Student: The target is zinc carboxypeptidase A 1 from Strongyloidea.

Target sequence: MLLWLVCTYLSLVTASVDDARLDDNGPFKVFRVVPTTEVQLKKMIAMFETAKGDDADFWHAPSVVNNTVDVMVSPSFTEKFSNFLKEHGYPYQIAIEDLKKNVCSSS

Starting binder: DEYLDEFSKALKTIINYFKERGIDYDDEQIETMEEFINAKSKEEKIKLLKKLVPFKRNRSLFEKYYKKIIENQ

Predicted structure:
Amino acid sequence: MLLWLVCTYLSLVTASVDDARLDDNGPFKVFRVVPTTEVQLKKMIAMFETAKGDDADFWHAPSVVNNTVDVMVSPSFTEKFSNFLKEHGYPYQIAIEDLKKNVCSSS
Amino acid sequence: DEYLDEFSKALKTIINYFKERGIDYDDEQIETMEEFINAKSKEEKIKLLKKLVPFKRNRSLFEKYYKKIIENQ
Repeated sequence: MLLWLVCTYLSLVTASVDDARLDDNGPFKVFRVVPTTEVQLKKMIAMFETAKGDDADFWHAPSVVNNTVDVMVSPSFTEKFSNFLKEHGYPYQIAIEDLKKNVCSSS
Repeated sequence: DEYLDEFSKALKTIINYFKERGIDYDDEQIETMEEFINAKSKEEKIKLLKKLVPFKRNRSLFEKYYKKIIENQ
């Protein structure tokens, strides 16, 4: 059985990554995050107040529970931001995977 | 040259998102972004990019493209 391939295949992925991160021109993404509890809301407000413009840019600031927060996240911060959301149980979606990709380009 | 086209696409995406979500935005920034999109010469686009860099909103995006376009001459 090839179940052992899962372990080896994960190792291969990290070794053969695309040249996108080598260009240091990775995608800017837009996250839509919904703080569903007061604790989640307060944590997001704290991040908004301490965020540098270089890491994340809050387009729609955190205000009340269950309201969507829109954040543009730089390529260098995407992994940390995503891990933060997962660690604290935020429901979120990536509204825009890459600002420079125009899905409506009709060439 | 390719970075100029990429930046134009990113600017269009931002403008559309702001309008769809009703996000409060700086009219002067949006106007300059639209001028960049509509500009036809490389030199005009570069001048408009230099005007965008001082804005506070979206600064990380503007600074990265400035570096790529201006420093890649």

All structures and effects of sequence changes discussed here are computed predictions, not measurements.

What does the replacement A10I do?

Tutor: It is predicted to be tolerated, with no real gain, so the baseline stays. In the binder's first helix, Ala10 touches target Leu99. Isoleucine also reaches target Lys100, but binder Thr13 loses its contact with Ile96 and its hydrogen bond to the Leu99 backbone, perhaps cancelling the benefit.

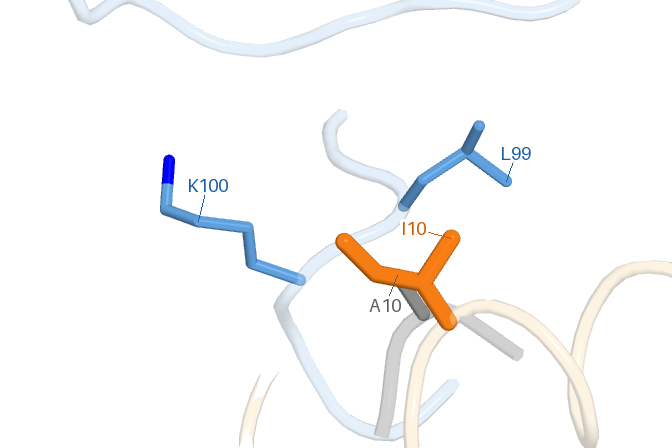
A10I beside target Leu99 and Lys100, with the old side chain gray, the new one orange and target residues blue. Throughout, dashed lines are the polar contacts of just the one model drawn; the text follows the consensus of the predictions, so the two can differ.

Student: And K64Y, in the fourth helix?

Tutor: The modelled interface improves, making this the baseline. Both side chains lie against target Phe28, but an aromatic ring probably suits that neighbor better than a flexible, charged lysine.

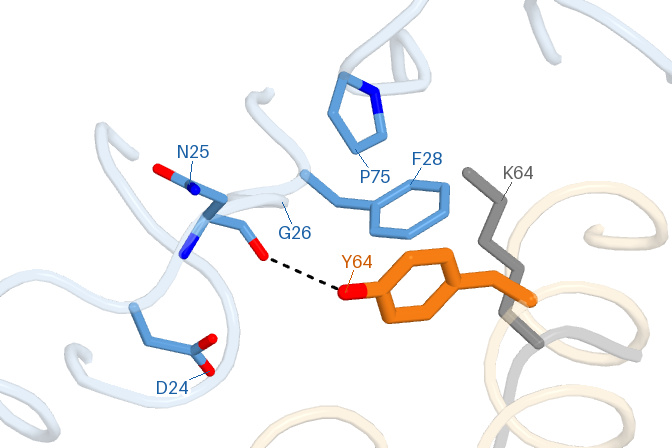
K64Y with target Asn25, Gly26 and Phe28.

Student: What about A10Q?

Tutor: It comes out behind in the prediction. Like isoleucine, glutamine touches target Leu99 and Lys100, but binder Lys9 loses Lys100 and Val103, and Thr13 loses Ile96. A polar amide may be poor compensation beside a leucine.

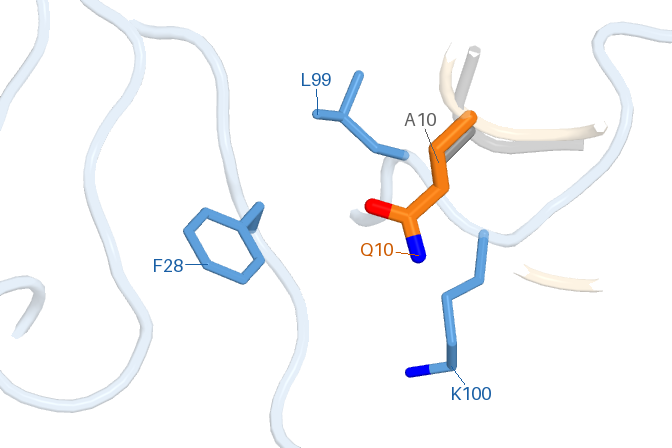
A10Q with target Leu99 and Lys100.

Student: How do E2D and I23F fare together?

Tutor: Predicted affinity rises, and both join the baseline. Binder position 2 has no stable target contact either way. In the loop after the first helix, Ile23 touches target Trp59, while phenylalanine extends to His60 and Asp70 too. The ring is the likelier cause, though this pair alone cannot establish that.

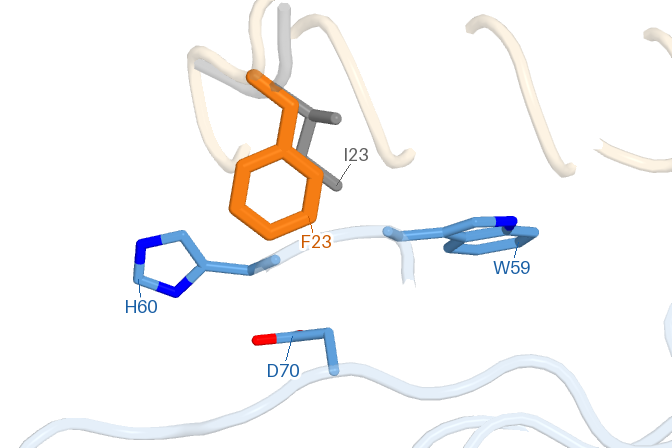
I23F with target Trp59, His60 and Asp70.

Student: What happens with I14R and S60L?

Tutor: The modelled interface deteriorates sharply. Binder Ile14 sits against target Trp59 and Leu99; arginine loses Leu99 and brings charge into a hydrophobic patch. Binder Ser60 hydrogen-bonds to target Gly53 and Asp57; leucine gives up those bonds while touching more surface, including Phe28 and Met72. Binder Tyr17 also loses contacts. Either replacement could be responsible.

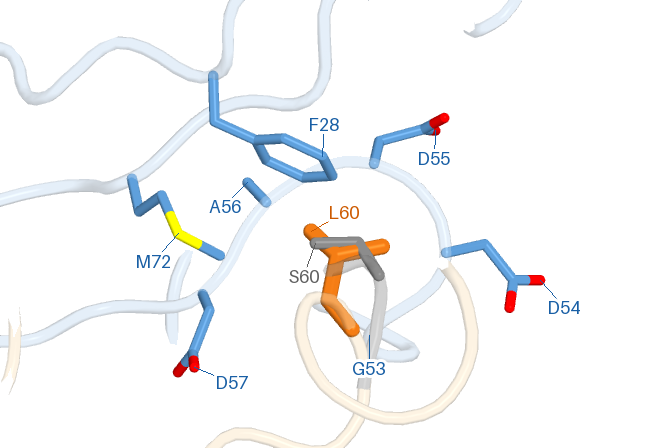
S60L with target Phe28, Gly53, Asp54, Asp57 and Met72.

Student: And F23I by itself?

Tutor: Predicted affinity falls. Isoleucine keeps target Trp59 and Asp70 but loses His60. Since binder Asp2 remains, this supports crediting phenylalanine for the earlier gain.

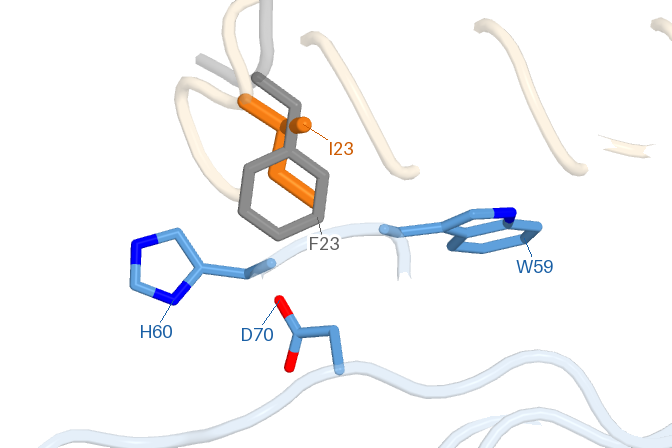
F23I with target Trp59, His60 and Asp70.

Student: What do F18L and R21N do in the first helix?

Tutor: They come out ahead in the prediction and are carried into the baseline. Leu18 touches target Trp59, as phenylalanine did. Binder Arg21 formed a salt bridge with target Asp70 but sat near the positively charged Arg32. Asparagine gives up the bridge and hydrogen-bonds to Arg32. Relieving repulsion may help, but neither replacement is isolated.

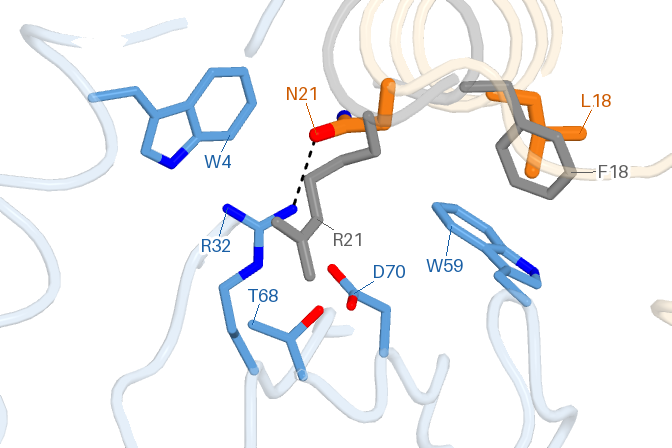
R21N and F18L with target Arg32, Trp59 and Asp70.

Student: Suppose we combine N21R and F23I?

Tutor: That is predicted to be damaging. Arg21 trades the hydrogen bond to target Arg32 for the old Asp70 salt bridge and nearby like charge. Ile23 keeps the ring's partners here, though perhaps less snugly. New contacts from binder Tyr25 and Arg57 don't rescue the design, and the blame can't be divided.

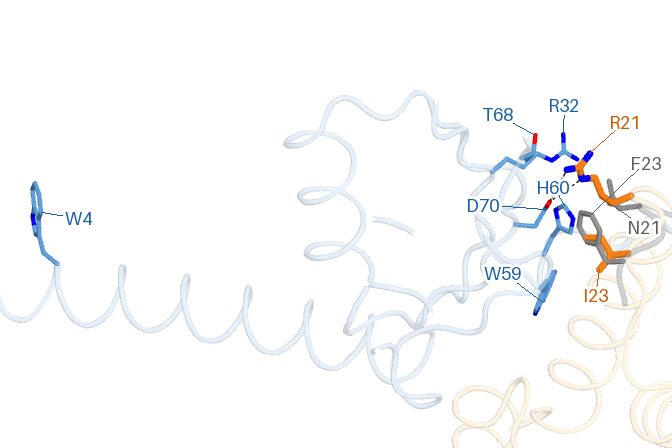
F23I and N21R with target Arg32, Trp59, His60 and Asp70.

Student: How about F23I with R57Q?

Tutor: This design trails the baseline in the prediction. Ile23 loses target Trp59, although binder Tyr25 now touches it. Binder loop residue 57 only grazes target Asp57 and Phe58 as either amino acid, so the clearer contact change is at 23.

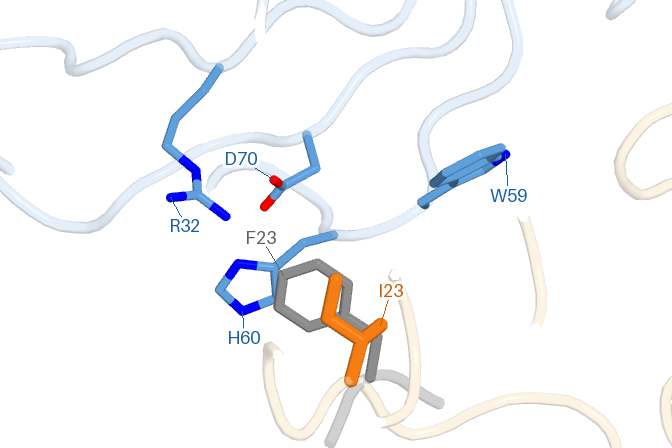
F23I with target Arg32, Trp59, His60 and Asp70.

Student: And F23I alone on the current baseline?

Tutor: Again predicted affinity falls. Isoleucine keeps target His60 and Asp70 but loses Trp59, while binder Arg57 gains a hydrogen bond to the Phe58 backbone. Isoleucine's partners vary between designs, suggesting that it covers this patch less well than a broad ring.

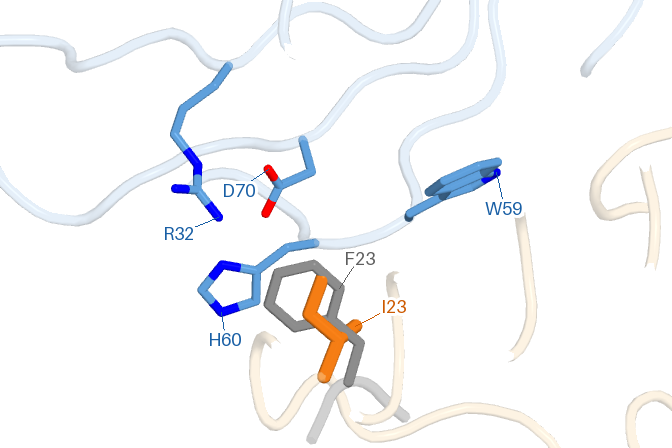
F23I near target Trp59, His60 and Asp70.

Student: What comes of L18I and Y64R?

Tutor: Together they are predicted to be severely damaging. Ile18 still touches target Trp59, though its branching is less suited to a helix. In this baseline, Tyr64 lies against target Phe28 and hydrogen-bonds to the Asn25 backbone. Arginine keeps Phe28 and bonds to the Asp24 and Gly26 backbones instead, but approaches positively charged Lys100. Repulsion, the lost ring or Ile18 could each contribute.

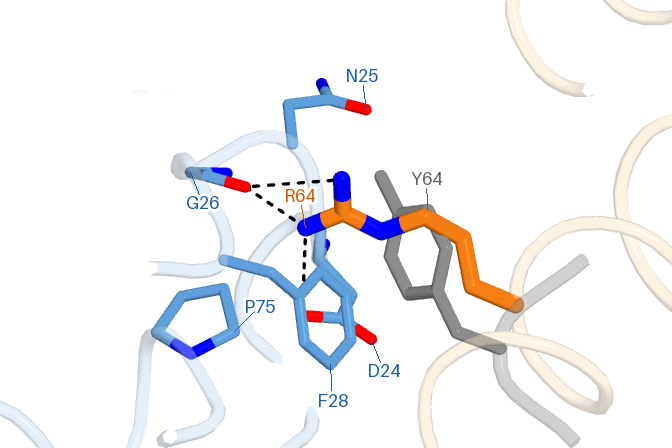
Y64R with target Asp24, Asn25, Gly26 and Phe28.

Student: What about R57Q on its own?

Tutor: The modelled interface deteriorates. Binder Arg57 only brushes target Asp57, Phe58 and Trp59, whereas glutamine hydrogen-bonds to the Phe58 backbone. The contacts don't explain the decline, though losing positive charge near Asp57 might.

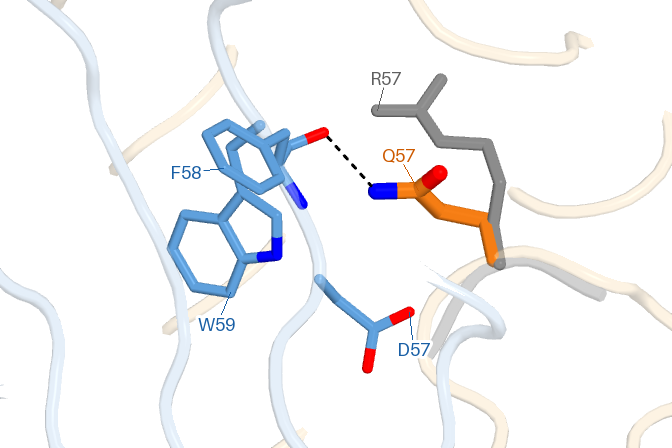
R57Q with target Asp57, Phe58 and Trp59.

Student: And E6W with F23N?

Tutor: Predicted affinity falls steeply, and the binder shifts position. Glu6, in the first helix, touched target Lys100; tryptophan adds Leu99, Val103, Cys104 and a hydrogen bond to the Lys100 backbone. However, Asn23 keeps no stable hold on the ring's patch, and binder Lys9 and Thr13 lose contacts. Losing the ring plausibly hurts, but the bulky tryptophan may too.

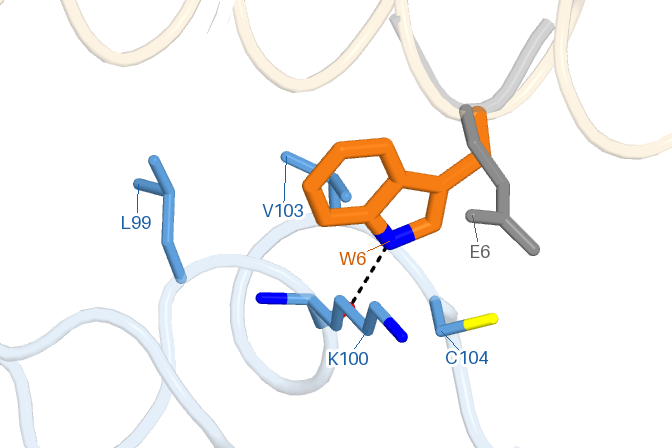
E6W with target Leu99, Lys100, Val103 and Cys104, the old binder overlaid on the new pose.

Student: How does F23I do with S60N?

Tutor: It comes out behind in the prediction. Ile23 again loses target Trp59. Binder Asn60 keeps the backbone bond to target Gly53 and reaches Phe28, but lacks serine's hydrogen bond to Asp57. Since F23I is unfavorable alone, the effect of S60N is unclear.

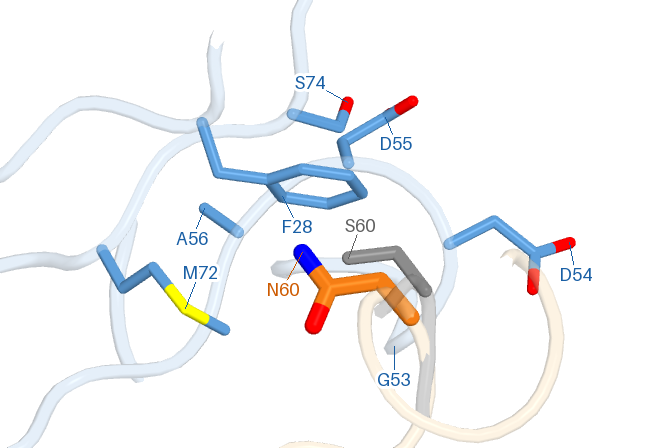
S60N with target Phe28, Gly53 and Asp54.

Student: What does K56P do in the loop before the fourth helix?

Tutor: It is predicted to be damaging. Both lysine and proline make only glancing contact with target Asp57, yet binder Phe23 loses Trp59. Proline's restricted backbone may act indirectly by reshaping the loop.

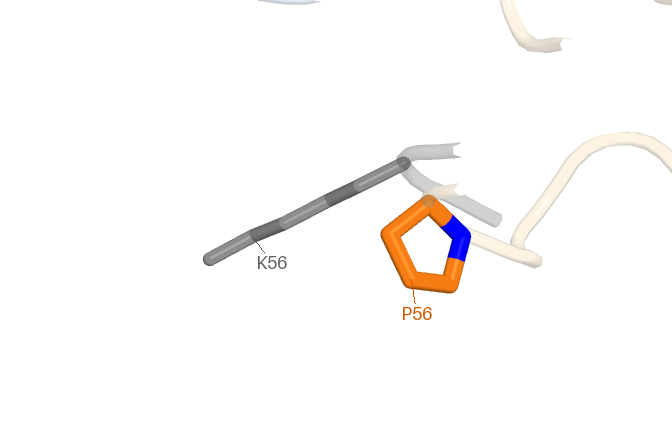
K56P, with no target residue close enough to be drawn.

Student: And N58V, in the same loop?

Tutor: The modelled interface deteriorates greatly. Binder Asn58 hydrogen-bonds to target Trp59, bonds through its backbone to Asp57 and rests against Met72. Valine has no polar side chain and merely skims Asp57 and Met72. Neighboring binder residues form new backbone bonds, but Leu61 loses target Leu99. The asparagine probably anchors this loop.

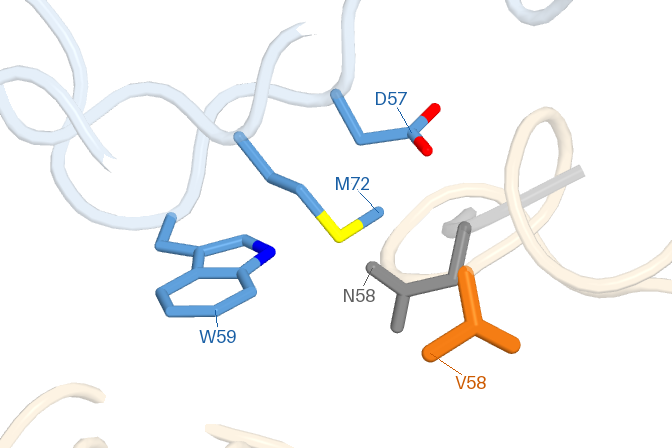
N58V with target Asp57, Trp59 and Met72.

Student: Which design is best overall?

Tutor: The baseline carrying E2D, F18L, R21N, I23F and K64Y. It comes out far ahead of the start in the prediction, with a confidently modelled interface.

Its sequence: DDYLDEFSKALKTIINYLKENGFDYDDEQIETMEEFINAKSKEEKIKLLKKLVPFKRNRSLFEYYYKKIIENQ

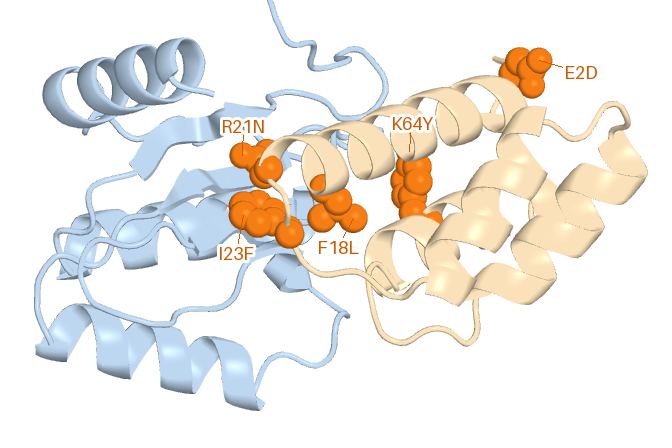
The whole final complex, with the target pale blue, the binder pale orange and side chains that differ from the start as orange spheres.

Student: So what does this target want from a binder?

Tutor: The predictions favor hydrophobic cover for target Trp59, Leu99 and Phe28, edged with hydrogen bonds. The best-supported choices on the binder are phenylalanine at 23, tyrosine at 64 and asparagine at 58.

In the best model, binder Ile14, Leu18 and Leu61 supply further nonpolar contact. Thr13 and Tyr17 lie along target Ile96, with Tyr17 bonding to Arg32 and Asp70. Neutral Asn21 meets target Arg32, and small, polar Ser60 meets Gly53 and Asp57. These roles are less certain, as none was changed alone.

The predictions also favor alanine or isoleucine over glutamine at binder position 10, and keeping Lys56 and Arg57 despite their slight contact. They argue against giving up the ring at 23 or the amide at 58 and, more tentatively, against arginine at 14, 21 or 64. Extra contacts offer little predicted benefit when existing anchors are lost.